User: The target is acyl carrier protein from Nocardia.

Target sequence: MTTKDFLLEYIAHAWLDGNGDGLSSDTPLLDLNIISSAEVFDLVHSIQAEFGIVVPFQEIKPDNFRSVDVIADLIDRLEKQ

Starting nanobody: AVQLQASGGGFVQPGGSLRLSCAASGFTDDDYIMGWFRQAPGKEREFVSYIVMRSGNAYYEDSVKGRFTISRDNSKNTVYLQMNSLRAEDTATYYCAALSFSVRTSNSEIYWGQGTQVTVSS

Backbone model:
Amino acid sequence: MTTKDFLLEYIAHAWLDGNGDGLSSDTPLLDLNIISSAEVFDLVHSIQAEFGIVVPFQEIKPDNFRSVDVIADLIDRLEKQ
Amino acid sequence: AVQLQASGGGFVQPGGSLRLSCAASGFTDDDYIMGWFRQAPGKEREFVSYIVMRSGNAYYEDSVKGRFTISRDNSKNTVYLQMNSLRAEDTATYYCAALSFSVRTSNSEIYWGQGTQVTVSS
């Protein structure tokens, strides 16, 4: 399972009732109100559990959570540290 | 305006314990994170721990895992860092921090408190 596949499945099941038909890796998650502030923190929890990483405070900002593509890039950067 | 007040630092022998507190004012809901960073002389500020105020989920830097415990009290907008089995390398100024995140405004802010000194020495 790729990083993006995990993110797409998680978001669809957590917040779209399992229906990811309209969700792609470049879908603007924040602009379309697909995820909220509280849901970003839930997503951070799931990312840390799945990938065994800690997401630093400085990385928890809107620019890093605007789409699955951007979130996957964040995860890849943190895994290389 | 958000303000953070940290306390609980001090001098302790190796193997000892300290408990830090940080009270936040100015938040109107639980949609924020609080945590602790530390900075030893001549070193960069490093992450120690944070906790999500709404859920209570906690995260730790590897070197403190199992020795430090972060907890929160939402009724007081306060976090605590229980530091056990302290070592000389834990000597640092400890900074409380809070992070707000707003999807509605596409904005985030990090707030820093004043440091509190922790010194671990025989």

Model: The structures and outcomes discussed here are all model-based predictions, untested by experiment.

User: The first trial makes G35Y and N107S in the binder, numbering each chain sequentially. Gly35 in CDR1 only grazes target Phe57, as Asn107 in CDR3 does target Pro62. How does the variant bind compared with the start?

Model: It is predicted to bind much more tightly and becomes the parent sequence. Tyr35 rests against target Phe57, which loses contact with binder Ile33 and Tyr50, while Ser107 stays marginal. The added ring probably fills space that glycine leaves empty, though this trial cannot separate the substitutions.

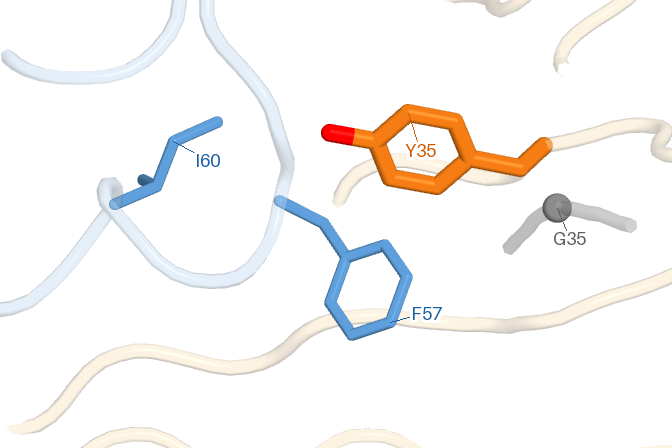
G35Y beside target Phe57 and Ile60, with the old side chain gray, the new one orange and target residues blue. Here and below, any dashes link polar atoms that lie close in one sampled model; the text counts only contacts that most of the models share.

User: Binder Tyr50 in CDR2 lies against target His45 and Gln48, hydrogen bonding to both. What is the expected effect of Y50S?

Model: It is expected to enhance binding and is carried forward. Ser50 keeps the bond to His45, and binder Ser106 gains one to target Asp63. A smaller side chain may let the surfaces settle together while still supplying a hydroxyl.

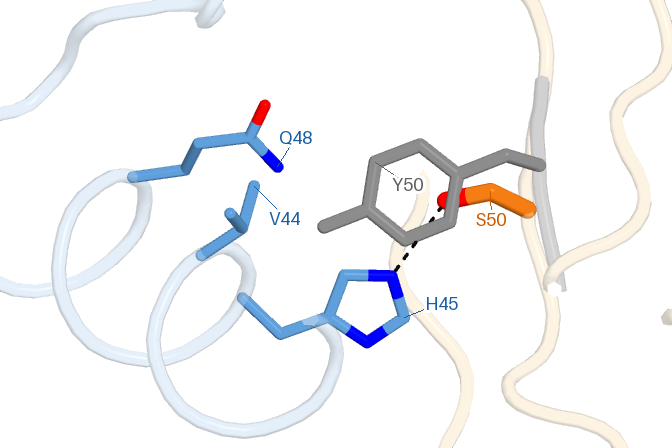
Y50S with target Val44, His45 and Gln48.

User: Binder Tyr59 in CDR2 contacts target His45, Gln48 and Ala49, while Phe101 in CDR3 contacts target Ser37, Val40, Ile60, Lys61 and Pro62. Are Y59R and F101N likely to reinforce the interaction?

Model: No, it is predicted to be severely undermined. No reliable binding pose emerges, so new contacts cannot be described. Losing aromatic packing at either position or both is a plausible cause.

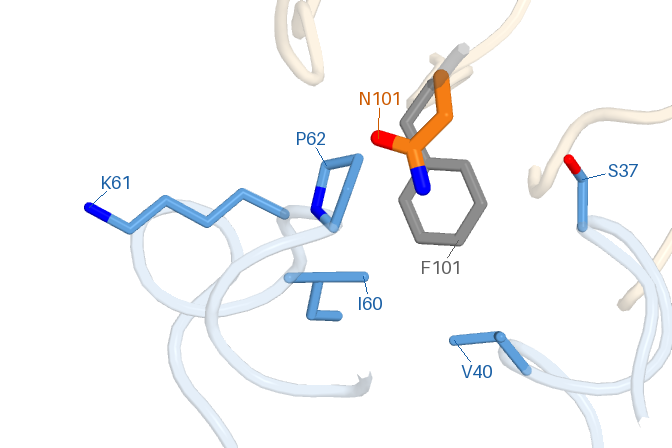
F101N overlaid on the parent's pose, near target Ser37, Val40, Ile60, Lys61 and Pro62.

User: Binder Tyr32 in CDR1 hardly reaches target Phe41, and Asn57 in CDR2 hydrogen bonds to target Asp42. Do Y32Q and N57S reduce affinity?

Model: No, predicted affinity increases, and both join the parent sequence. Ser57 hydrogen bonds to target His45 through backbone and side chain, while Gln32 remains peripheral. Binder Asp31 and Val52 gain contacts with target Ala38 and His45 respectively, and binder Phe101 gains a backbone bond to target Ser37. A closer fit around His45 may explain this, but neither substitution is tested alone.

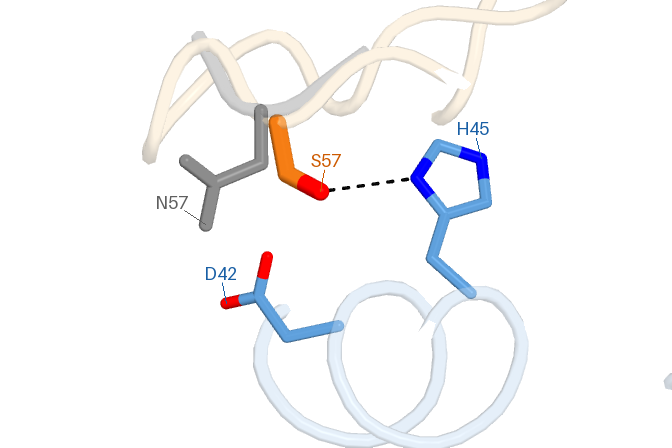
N57S with target Asp42 and His45.

User: Binder Ser50 hydrogen bonds to target His45, and Ser106 in CDR3 to target Asp63 and Arg66. Would S50F with S106F hurt binding?

Model: Yes, the pair is predicted to hurt badly. Phe50 meets target Val44, His45 and Gln48, and Phe106 meets target Pro62, Asp63 and Arg66. Neither ring can make serine's hydrogen bonds, and nonpolar bulk seems a poor replacement beside these largely polar residues.

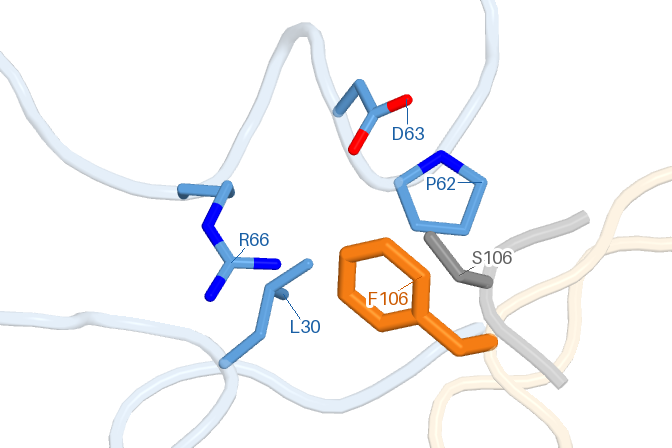
S106F with target Leu30, Pro62, Asp63 and Arg66.

User: Binder Ile33 in CDR1 leans on target Phe41 and His45, and binder Ser57 bonds to that same histidine. How does a variant with I33Q and S57R compare with the parent sequence?

Model: It is modelled as binding more weakly. Gln33 keeps the Phe41 contact and hydrogen bonds to His45, while Arg57 forms a salt bridge with target Asp42. However, binder Val52 loses contact with Asp42 and His45, and binder Ser55 loses its bond to Asp42. The new polar interactions apparently fail to repay what they displace.

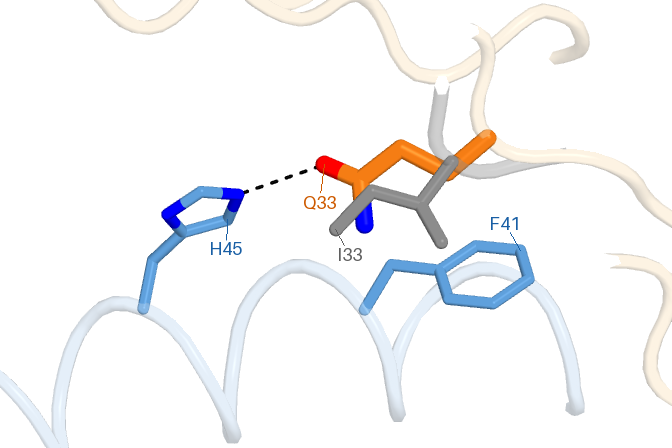
I33Q with target Phe41 and His45.

User: The next trial pairs S57Y with I110V. Binder Ser57 bonds to target His45, and Ile110 in CDR3 touches target Phe57. Is the interaction likely to be reinforced?

Model: No, the prediction has it greatly undermined. Tyr57 lies against target Asp42 and His45 without serine's hydrogen bonds, and binder Ser50 also loses its bond to His45. Val110 still reaches Phe57. Crowding around the histidine is a reasonable suspect, though the shorter valine may contribute.

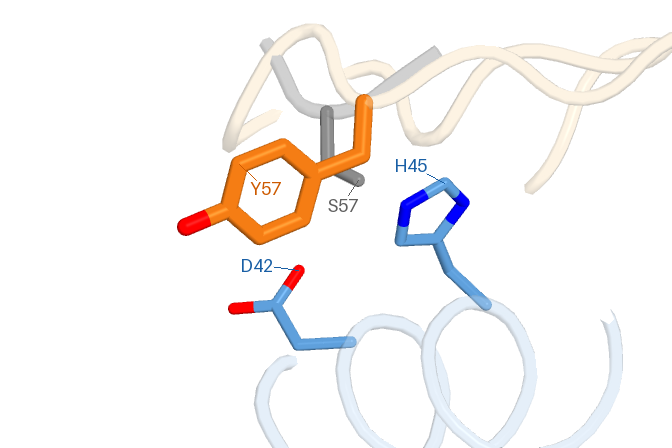
S57Y with target Asp42 and His45.

User: Binder Tyr59 spans target His45, Gln48 and Ala49 and hydrogen bonds to the Gln48 backbone. Does Y59K reduce affinity?

Model: Yes, computed affinity decreases. Lys59 retains only the His45 contact. A flexible, charged chain probably cannot cover this stretch of helix as a flat ring does, and the bond to the target backbone disappears too.

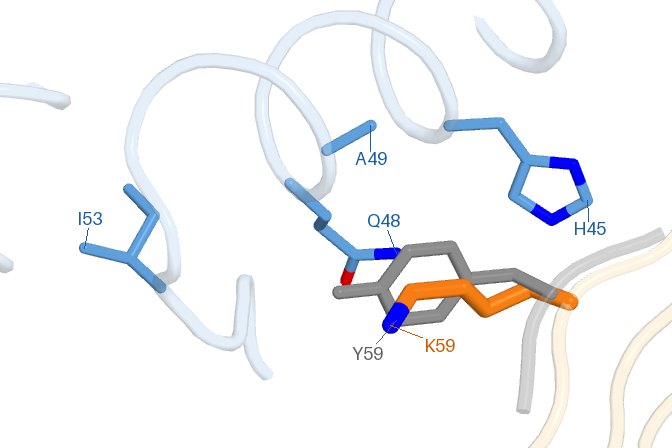
Y59K with target His45, Gln48, Ala49 and Ile53.

User: Binder Leu99 in CDR3 sits against target Ile60. Would L99N hurt how the binder sticks?

Model: Yes, it is predicted to hurt a great deal. Asn99 touches target Phe41 instead, while binder Tyr59 loses target Ala49 and binder Phe101 loses target Phe65. Asparagine is close to leucine in size, so the likely cost is placing an amide in hydrophobic surroundings without a hydrogen bond partner.

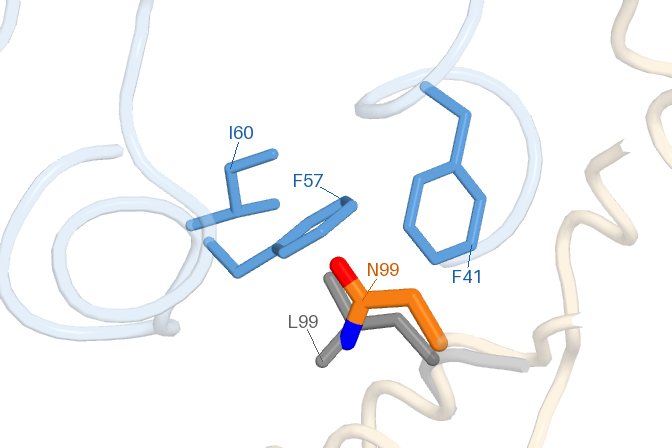
L99N with target Phe41, Phe57 and Ile60.

User: Binder Phe101 now nestles among target Leu30, Ser37, Val40, Phe41, Ile60, Lys61, Pro62 and Phe65, with its backbone bonded to Ser37. Describe how the F101E variant binds relative to the parent sequence.

Model: It is predicted to bind far more weakly, with no dependable placement on the target. This pocket is mostly nonpolar, so glutamate would presumably lose the ring's packing and also pay to strip water from its charge.

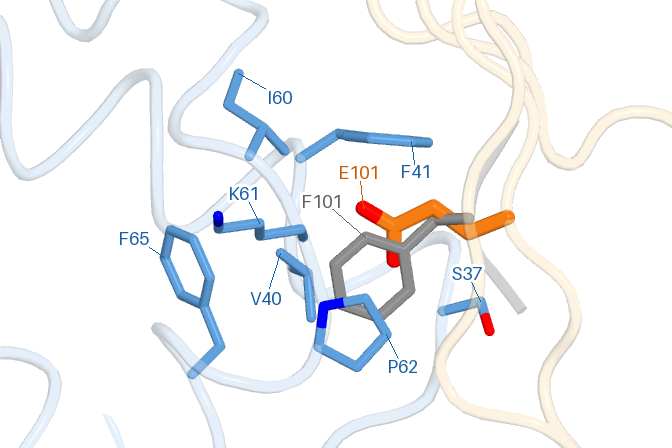
F101E superimposed on the parent's pose, among target residues including Val40, Phe41, Ile60 and Phe65.

User: Binder Ile33 contacts target Phe41 and His45, and binder Ser50 hydrogen bonds to the latter. What effect is expected from I33Y with S50K?

Model: They are expected to diminish binding sharply. The modelled complex is too uncertain to read contacts from. Both substitutions add bulk near target His45, so overcrowding is possible, but the effect cannot be assigned to either.

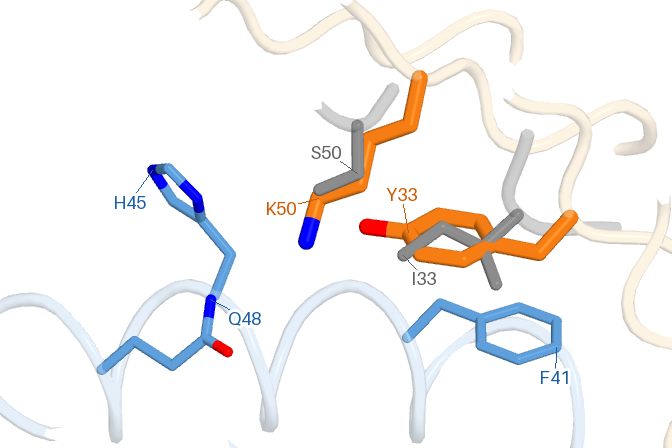
I33Y and S50K with target Phe41, His45 and Gln48.

User: Is F101S, which replaces the binder's ring amid target Val40, Phe41 and Ile60, likely to reinforce the interaction?

Model: No, it is expected to undermine it heavily, and no trustworthy pose is found. Serine is uncharged, so charge alone seems not to explain the sensitivity here. A small polar side chain probably leaves the hydrophobic pocket unfilled.

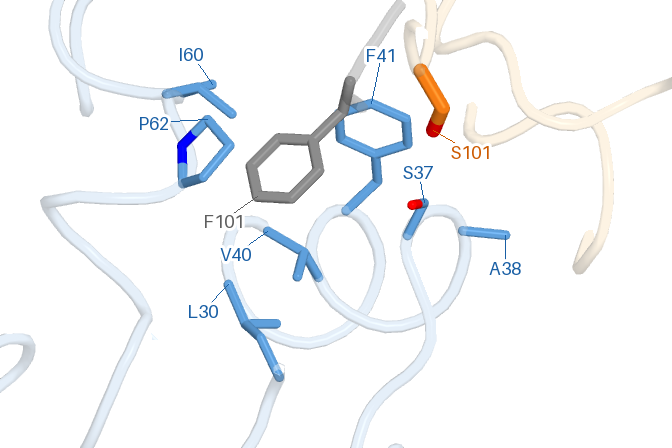
F101S laid onto the parent's pose, with target residues including Leu30, Val40, Phe41 and Ile60.

User: Binder Ser55 in CDR2 hydrogen bonds to target Asp42, and binder Phe101 occupies that same pocket. Do S55D and F101D reduce affinity?

Model: Yes, predicted affinity falls steeply, and the binding arrangement is unresolved. Asp101 would bring charge into the pocket, and Asp55 might repel target Asp42. The other polar replacements at 101 support the first explanation, while the second remains conjecture.

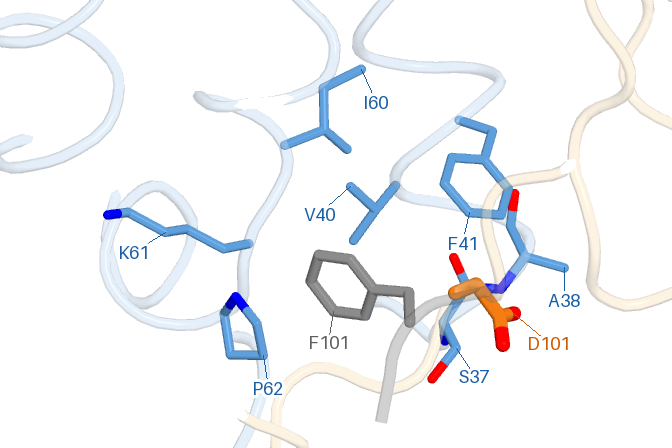
F101D overlaid on the parent's pose, with target residues including Ser37, Val40, Phe41 and Ile60.

User: Would S50Y hurt? It restores the binder's original tyrosine where serine bonds to target His45.

Model: Yes, it is predicted to hurt severely. Tyr50 hydrogen bonds to target His45 and Gln48, but binder Ile33 and Val52 both lose contact with His45, and Val52 also loses target Asp42. The large ring seems to keep its neighbours from seating, which an extra hydrogen bond does not offset.

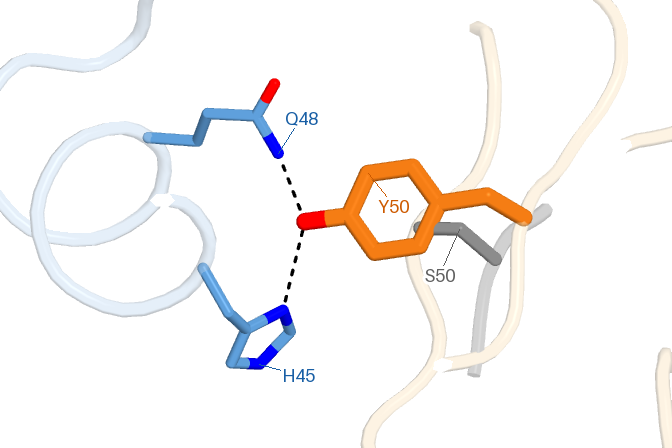
S50Y with target His45 and Gln48.

User: Binder Phe101 fills the hydrophobic pocket, while Ser108 in CDR3 touches target Lys61 and bonds to the backbone of target Ile60. How does a variant with F101I and S108A bind?

Model: It is predicted to bind about as well as the parent sequence, which stays unchanged. Ile101 contacts target Ser37, Val40, Phe41 and Pro62, and binder Val103 also gains Ser37. Ala108 keeps the Lys61 contact without the hydrogen bond. This suggests that a sizeable aliphatic side chain can stand in for the ring, at least alongside Ala108.

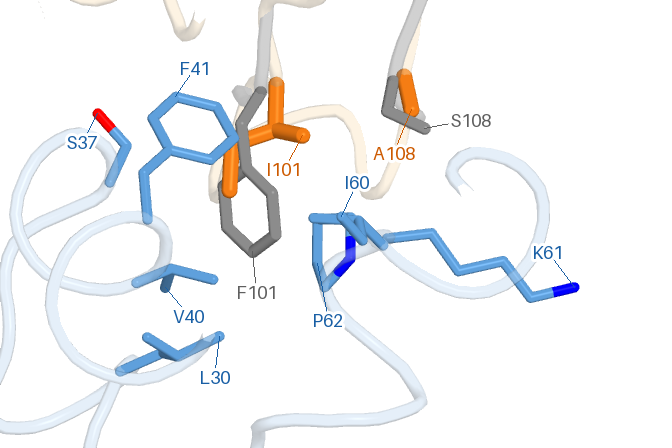
F101I among target residues including Ser37, Val40, Phe41 and Pro62.

User: Binder Tyr35 rests on target Phe57. What is the expected effect of Y35V?

Model: It is expected to diminish binding greatly. Val35 still touches Phe57, but binder Val52 loses target Asp42 and His45, and binder Ser55 loses its bond to Asp42. Tyrosine's larger surface may help position the whole binder, consistent with G35Y contributing to the first trial's gain.

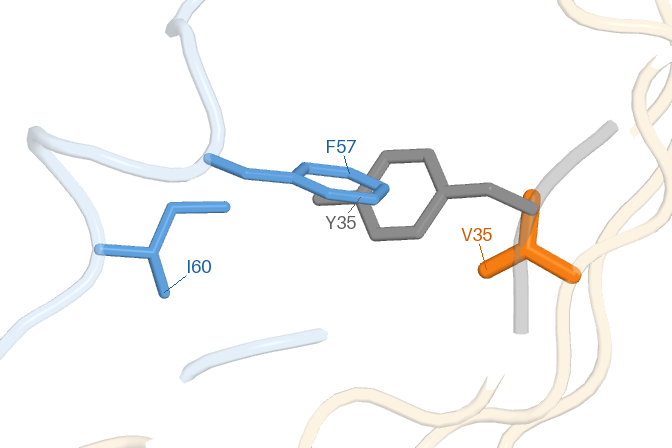
Y35V with target Phe57 and Ile60.

User: Binder Ala58 in CDR2 just brushes target His45, and binder Ile110 contacts target Phe57. Do A58T and I110V reduce affinity?

Model: Yes, modelled affinity decreases. Thr58 remains marginal and Val110 keeps its partner, so their own contacts do not explain the result. Binder Val52 loses target His45 and binder Phe101 loses target Phe65, perhaps reflecting a shift in overall fit.

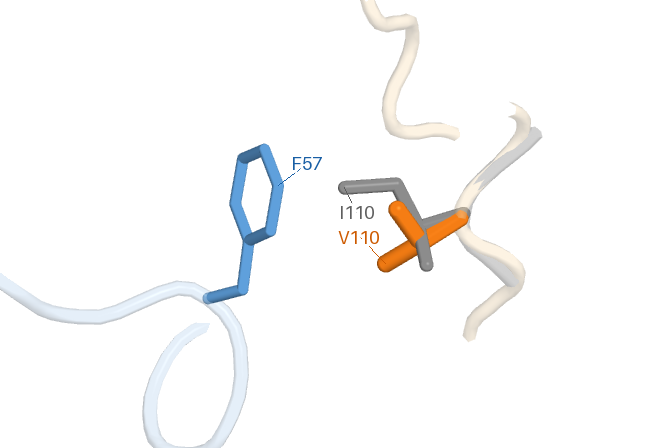
I110V with target Phe57.

User: Which design is best overall?

Model: The one carrying Y32Q, G35Y, Y50S, N57S and N107S. It is predicted to bind far better than the start, and its interface is modelled with confidence.

Final sequence: AVQLQASGGGFVQPGGSLRLSCAASGFTDDDQIMYWFRQAPGKEREFVSSIVMRSGSAYYEDSVKGRFTISRDNSKNTVYLQMNSLRAEDTATYYCAALSFSVRTSSSEIYWGQGTQVTVSS

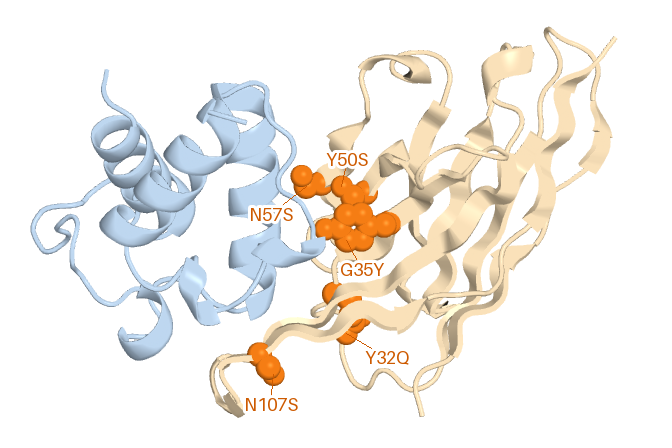
The final complex, with the target pale blue, the binder pale orange and side chains that differ from the start as orange spheres.

User: What does this target want from a binder?

Model: The predictions favor a sizeable hydrophobic residue at binder position 101, in the pocket around target Val40, Phe41 and Pro62. Phenylalanine suits it, and isoleucine is comparable when paired with Ala108. They also favor binder Leu99 against target Ile60, and binder Tyr35 against target Phe57, which binder Phe37, Ile110 and Trp112 help surround.

Around target His45, they favor small hydrogen bonding serines at binder positions 50 and 57, apparently leaving room for binder Ile33 and Val52, with Tyr59 covering the adjoining target helix. Binder Ser55 and Ser106 supply hydrogen bonds to charged target residues, though their individual value is untested.

The predictions argue against polar or charged residues at binder position 101, asparagine at 99, a small side chain at 35, lysine at 59, and bulk at 50 and probably 57. A new hydrogen bond or salt bridge appears a poor trade when it costs the neighbouring residues their fit.